Client: The target is a winged helix-turn-helix domain-containing protein from Bacteroidales.

Target sequence: MDIDSIGTWAGEVYKALEKSDTRSLGLKQIKKATKLKKDEIMAAFGWLGREGKIVITQLDEDIVAALVE

Starting nanobody, numbered sequentially along the chain: QVQLQESGGGLVQAGGSLRLSCAASGRTSSILRIGWFRQAPGKEREFVATVLVSGDRPVYADFVKGRFTLSRDNAKNMVYLQMNSLKPEDTAVYYCGAVSLRLIGKGSDGYVYWGQGTQVTVSS

In silico complex, binder last:
Amino acid sequence: MDIDSIGTWAGEVYKALEKSDTRSLGLKQIKKATKLKKDEIMAAFGWLGREGKIVITQLDEDIVAALVE
Amino acid sequence: QVQLQESGGGLVQAGGSLRLSCAASGRTSSILRIGWFRQAPGKEREFVATVLVSGDRPVYADFVKGRFTLSRDNAKNMVYLQMNSLKPEDTAVYYCGAVSLRLIGKGSDGYVYWGQGTQVTVSS
């Protein structure tokens, strides 16, 4: 895991959210759409969250990411 | 669970304005996004605008081109669509739809709550 890879994963997660009809996906949907592992998606969430591009909501046993725009 | 009710449609001349309202009731804390869609006869329903209920930055379809503004009144659980510079091609039934946070978390991939629609007719 390195910074270039995290940036790539962030791009992939962003595209998955952007393509979705609701601009929002749960973690399982993101795994299916990107073929990324959970650790890679979580790193991407940190990247996108720091950029202000997503909001993350923790549910009981689920995580939902939603594009701000 | 969540009920949506549109209002504010009607007949207006080209160049005119209308303000649509979407009232949400029931389990409104579960709503992640509220959006507006429209459907003209014989056409597929198309996206107009959406907003994250916790955010301030609506997203609009390209055809809107600054003519419509989506706003919210969280205290009243209301979402509004201000439509200006209306054109005959804006004639359609306008629907509000909502995305459920919980259902997204369970794998839903769509807007799952819908109002009955309100007719907008723009005459030339």

Consultant: All the structures and binding effects we discuss are computed predictions, and none is measured.

Client: For the first trial, is the nanobody a worse binder after L52F?

Consultant: Yes, it is predicted to bind far worse. L52, in CDR2, rests against the target's V55 and A66, while the variant has no reliable pose. The aromatic ring may be too bulky for that hydrophobic patch. The starting design remains the baseline.

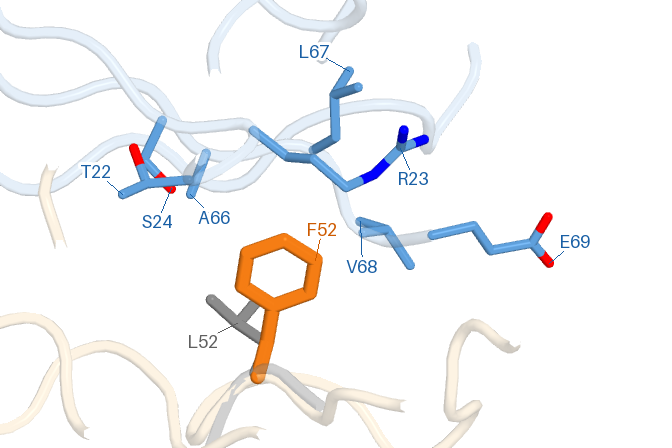
L52F overlaid on the earlier pose near target A66 and V68, with the old side chain gray, the new one orange and target residues blue. In every panel, a dashed line is a polar contact in that particular model; only those that persist from model to model count as bonds in the text.

Client: What's the effect of Y111N on binding?

Consultant: Negative, by prediction. Y111, in CDR3, lies against the target's T22, and with asparagine the complex becomes uncertain. A small amide probably cannot replace the ring's broad surface, so tyrosine stays.

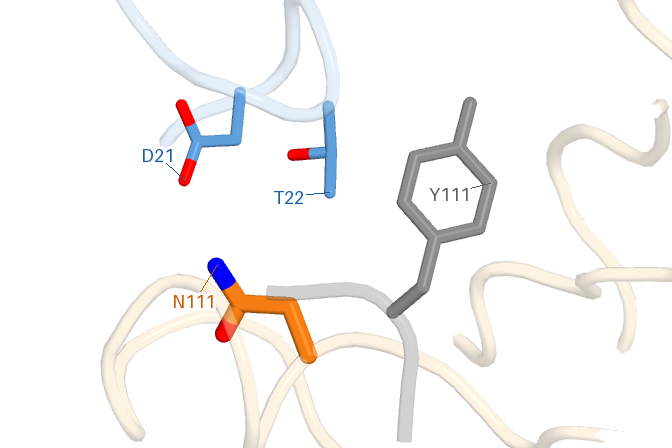
Y111N beside target D21 and T22.

Client: Is R33Y an improvement or a regression?

Consultant: A large predicted regression. R33, in CDR1, hydrogen-bonds to the target's S24 and the backbone of T22, R23 and L67, despite the nearby positive charge of R23. The variant has no dependable pose, likely because tyrosine cannot reproduce arginine's spread of hydrogen bond donors.

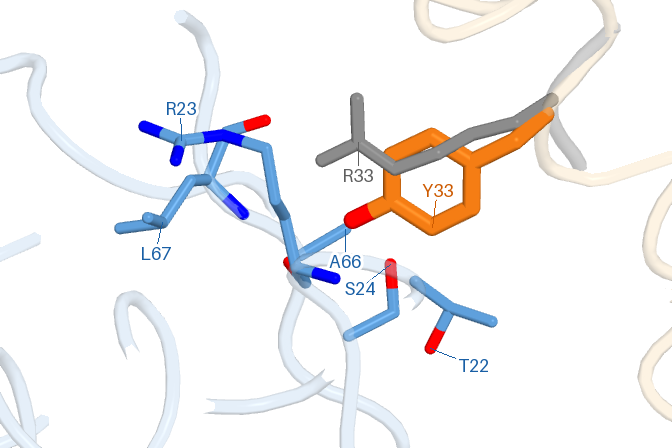
R33Y overlaid on the earlier pose among target T22, R23, S24 and L67.

Client: Tell me plainly whether R57T helps or harms.

Consultant: It harms predicted binding. The binder's R57, in CDR2, forms a salt bridge with the target's E69. Threonine is short and uncharged, so it presumably gives up that pairing, though its placement is uncertain.

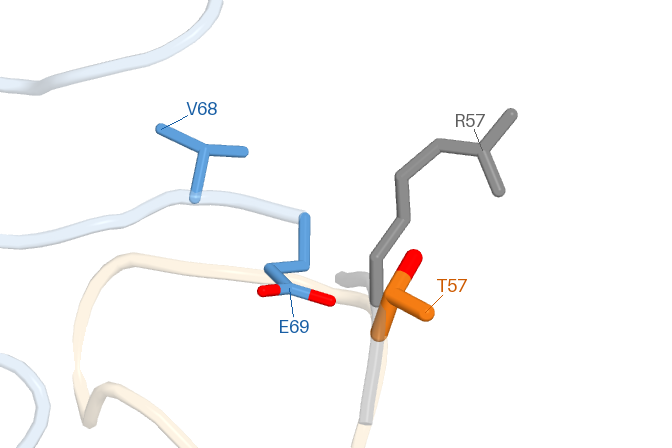
R57T near target V68 and E69.

Client: Does R57I+V59R+L101Y+Y111M weaken the hold on the target?

Consultant: Yes, the predicted hold is greatly reduced. In the baseline, the binder's R57 and V59 meet target E69, its L101 lies against target T57, L59 and V64, and its Y111 covers target T22. No trustworthy pose emerges, and the blame cannot be assigned to one swap. The baseline is unchanged.

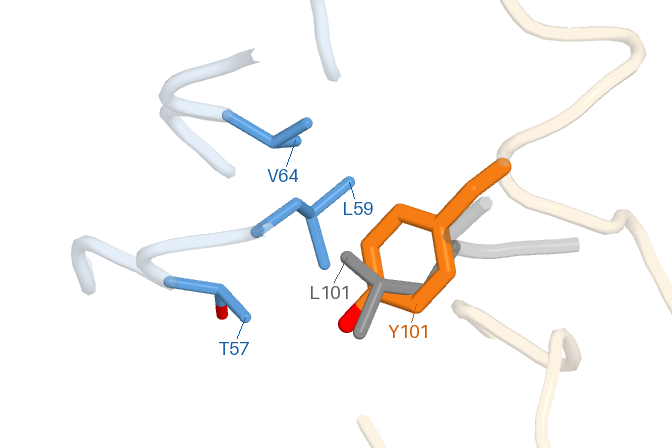
L101Y, one of this trial's swaps, beside target T57, L59 and V64.

Client: Is G105A deleterious to binding?

Consultant: No, it is predicted to be advantageous. G105, in CDR3, only grazes the target's L59, D62 and V64. Alanine settles against D62, and the binder's I104 gains contact with target S24. The methyl group may fill a small gap or steady the loop. This becomes the baseline.

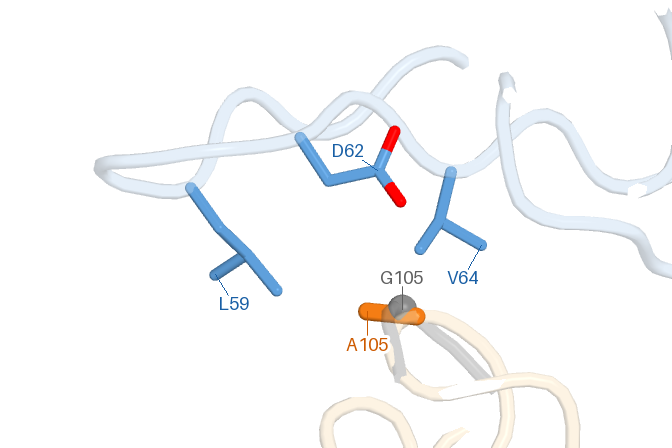
G105A near target L59, D62 and V64.

Client: Does R33F make a worse binder than this baseline?

Consultant: Yes, far worse in the prediction, with no credible pose. Phenylalanine's side chain can make none of arginine's hydrogen bonds to the target's S24 and nearby backbone. As with tyrosine, a ring seems a poor match for this polar site.

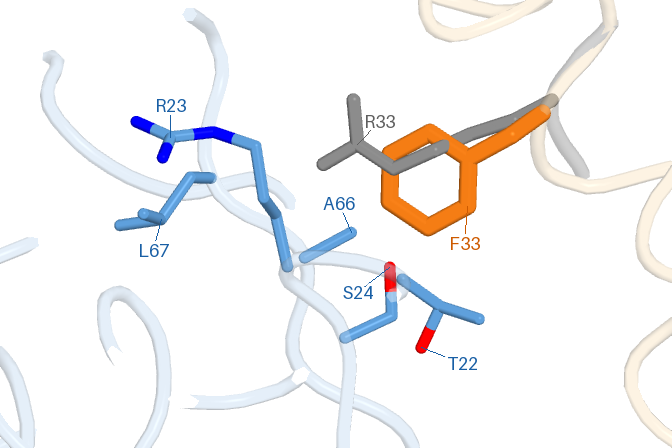
R33F overlaid on the earlier pose among target T22, R23, S24 and L67.

Client: What effect does V99F+G107P+S108T+D109Q have?

Consultant: A strongly negative predicted one. Within CDR3, V99 touches the target's T22, the backbones of G107 and S108 hydrogen-bond to target Q29, and D109 sits at the fringe. The variant cannot be placed reliably. Added bulk or a proline could distort the loop, but this trial cannot separate the causes.

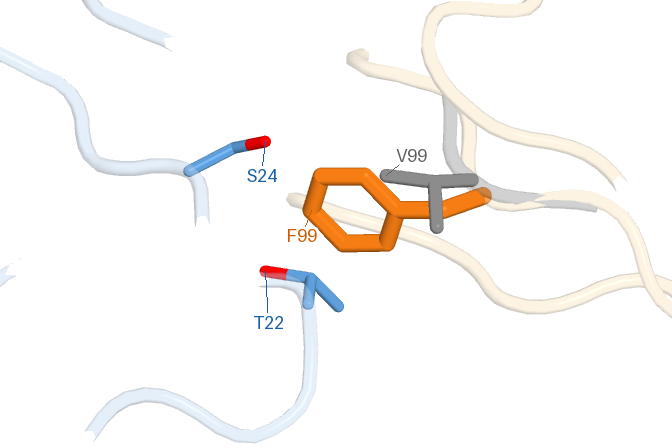
V99F, one of this trial's swaps, overlaid on the earlier pose near target T22 and S24.

Client: Is S108Y an improvement or a regression against the baseline?

Consultant: A large predicted improvement, and the new baseline. The backbone hydrogen bonds from binder positions 107 and 108 to target Q29 disappear, and tyrosine makes no lasting target contact. Instead, the binder's D109 now touches target S20 and hydrogen-bonds to the backbone of D21, despite their like charges. The benefit appears indirect, perhaps through a rearranged CDR3.

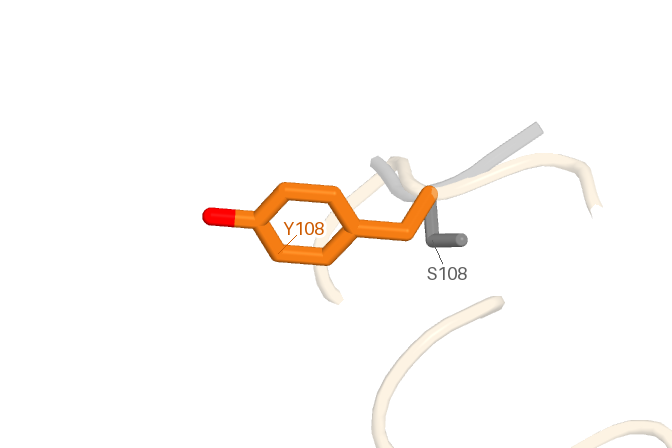
S108Y, with no target residue close enough to be drawn.

Client: Does R57L help or harm?

Consultant: It harms predicted binding severely. The binder's R57 now lies along target V68 and E69. Leucine keeps the V68 contact but loses E69 and the salt bridge. Together with the threonine result, that suggests the charge pairing matters, so arginine stays.

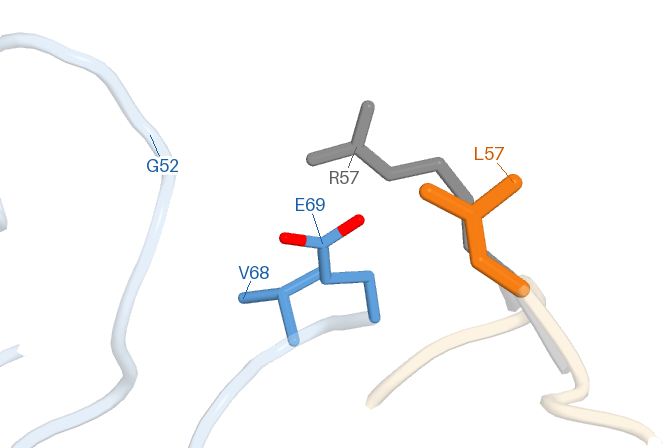
R57L near target V68 and E69.

Client: Does G107Q reduce how well the binder holds on?

Consultant: Yes, the modelled hold is reduced. Glycine just brushes the target's Q29, whereas glutamine rests against it, makes a backbone hydrogen bond with it and also bonds to target K32. The binder's R33 comes close to the like charge of target R23. The added bonds don't explain the decline, though the loop may need glycine's flexibility.

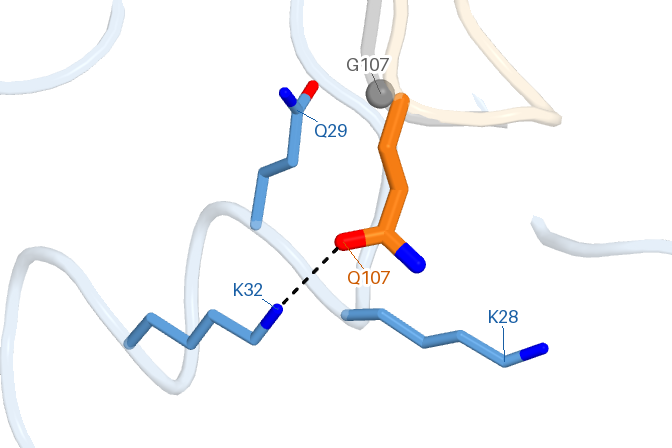
G107Q near target K28, Q29 and K32.

Client: Is R33Y deleterious on the present baseline?

Consultant: Yes, it is predicted to be highly deleterious, again without a reliable pose. Arginine still bonds to the target's S24 and the backbone of T22, R23 and L67. The CDR3 swaps apparently do not make that network dispensable.

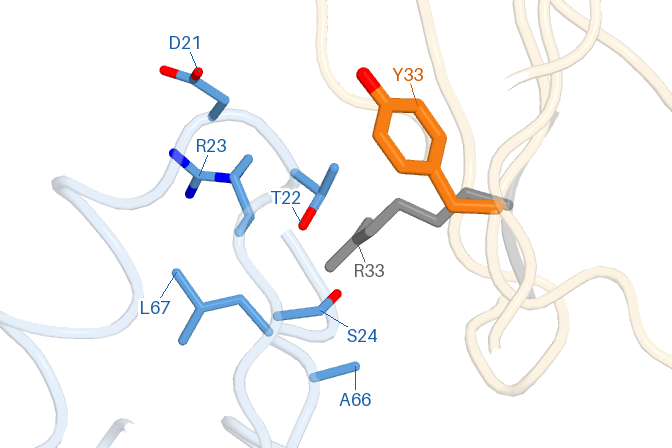
R33Y overlaid on the baseline pose among target T22, R23, S24 and L67.

Client: Is the nanobody a worse binder after G107I?

Consultant: Yes, it is expected to bind far worse, and its position on the target is uncertain. Glycine hardly meets target Q29, so there is little direct contact to lose. Both replacements fit the idea that the loop needs a small, flexible residue here, and glycine stays.

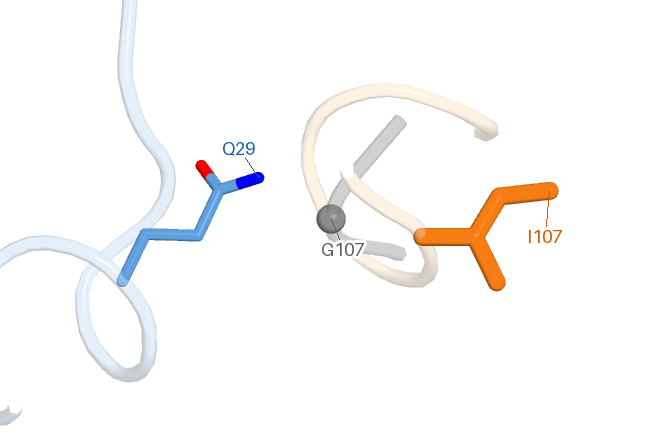
G107I beside target Q29.

Client: What does V53W do to binding?

Consultant: Positive, as predicted. Neither valine nor tryptophan at this CDR2 position keeps contact with the target, and the binder's R33 loses some packing against target R23. The contacts don't explain the gain, but the swap joins the baseline.

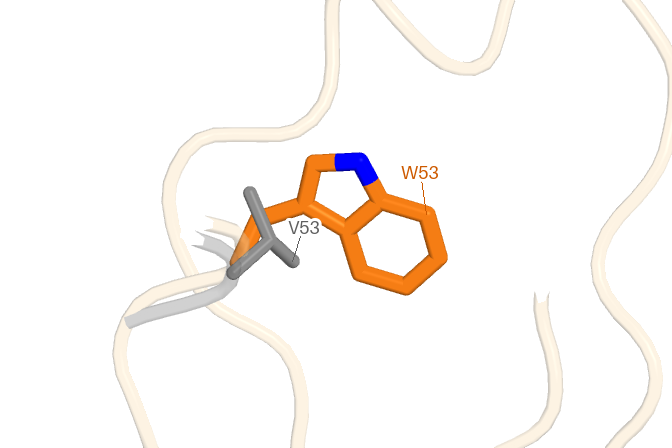
V53W, with no target residue close enough to be drawn.

Client: Is I31L+S100D+R102S+G110N an improvement or a regression?

Consultant: A predicted improvement, and all four swaps enter the baseline. Before and after, binder positions 31 and 100 have no lasting target contact, while 102 and 110 only skim target L59 and T22, respectively.

The changes come elsewhere. The binder's V59 gains target R23, its K106 gains target E61, and its A105 moves from target D62 to L59. Its D109 loses a hydrogen bond to target S20. The loops may be settling differently, but no single swap can take the credit.

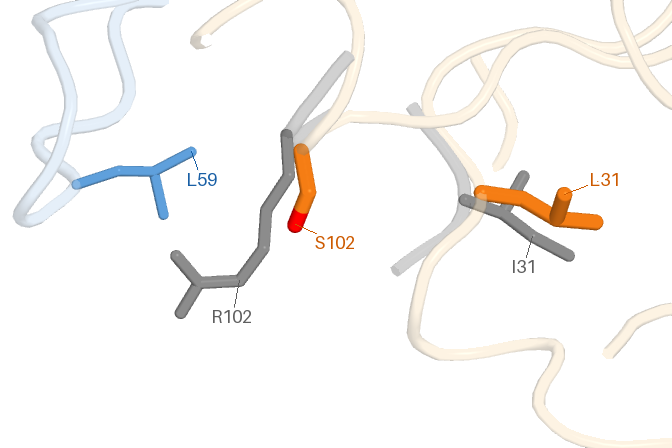
R102S and I31L, two of this trial's swaps, with target L59.

Client: Plainly, does K106Y help or harm?

Consultant: It harms predicted binding. K106, in CDR3, lies against the target's E61. Tyrosine loses that contact, and the binder's A105 loses target L59. A flexible, positive side chain plausibly suits this acidic loop better, although no salt bridge is modelled.

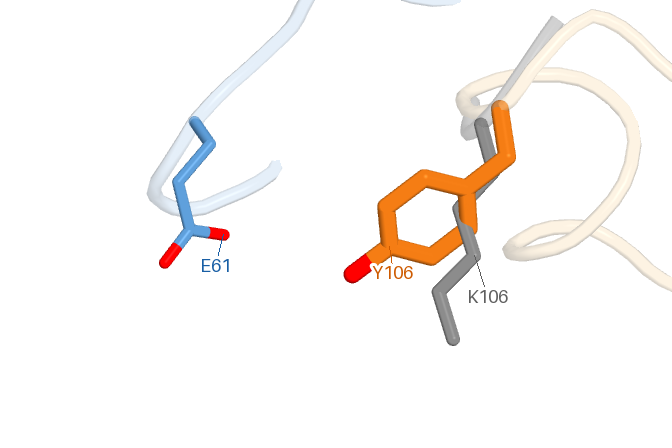
K106Y near target E61.

Client: Does D109G loosen the hold?

Consultant: Yes, the predicted hold is much weaker. The binder's D109 nestles against target S20, D21 and L25, hydrogen-bonding to T22 and the backbone of D21 and T22. Glycine is left with only glancing contact. The binder's R33 also loses its bonds to target S24 and the R23 backbone, though it regains packing against R23. Aspartate seems to support the neighboring network as well as its own.

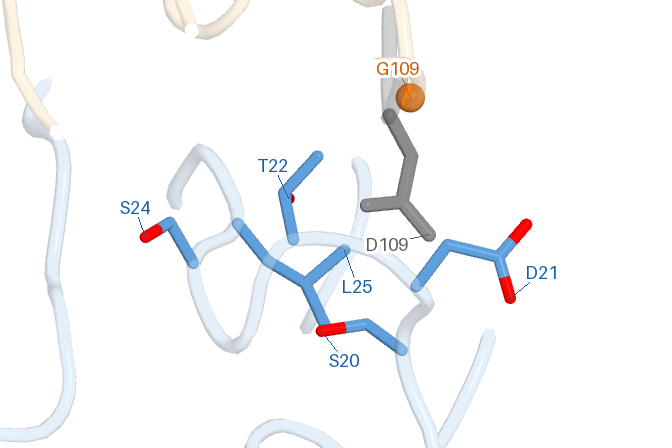
D109G beside target S20, D21, T22 and L25.

Client: Is A105S deleterious to binding?

Consultant: Yes, deleterious in the prediction. Alanine touches the target's L59, while serine turns to D62. The binder's K106 also loses target E61, and its D109 loses target L25. Since alanine outperforms both glycine and serine, a small nonpolar side chain seems to seat this loop best. The baseline stands.

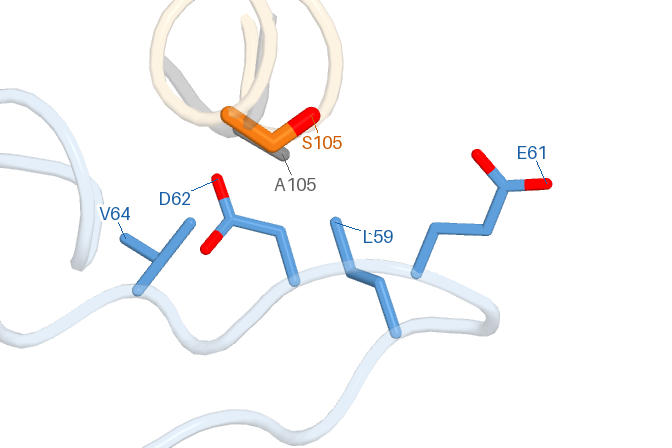
A105S among target L59, E61, D62 and V64.

Client: Which design is best overall?

Consultant: The one carrying I31L+V53W+S100D+R102S+G105A+S108Y+G110N. It is predicted to bind far better than the start, with a confidently modelled interface.

Final sequence: QVQLQESGGGLVQAGGSLRLSCAASGRTSSLLRIGWFRQAPGKEREFVATVLWSGDRPVYADFVKGRFTLSRDNAKNMVYLQMNSLKPEDTAVYYCGAVDLSLIAKGYDNYVYWGQGTQVTVSS

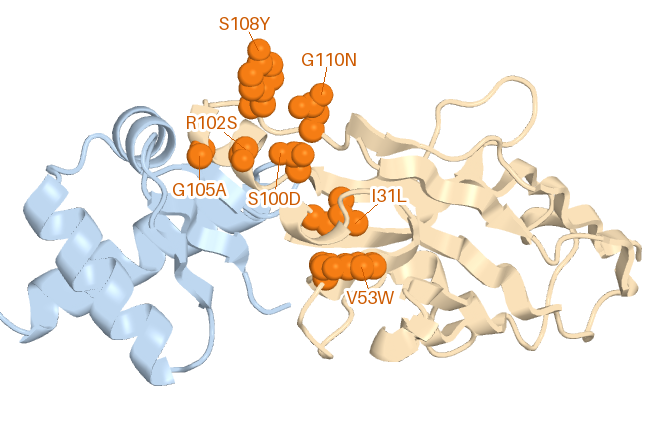
The whole final complex, with the target pale blue, the binder pale orange and side chains that differ from the start as orange spheres.

Client: What does this target want from a binder?

Consultant: The predictions favor polar anchors around the target's S20 to S24 stretch: the binder's R33 donating hydrogen bonds and its D109 accepting them, even with like charges nearby. They also favor the binder's R57 pairing with target E69 and its K106 beside target E61.

Hydrophobic contacts complete the interface. The binder's L52 meets target V55 and V68, its A105 meets target L59, and its Y111 covers target T22. Binder L32, V59, V99, L101 and I104 also make contact, though none is tested alone. Away from direct contact, the predictions favor Y108, W53 and a flexible G107 in the binder.

They argue against rings at binder positions 33, 52 and 106, uncharged replacements at 57, bulk at 107, serine or glycine at 105, and shrinking 109 or 111. Hydrogen bonds to target Q29 appear dispensable, since predicted binding improves in the variant that loses them and declines in the one that restores a bond there.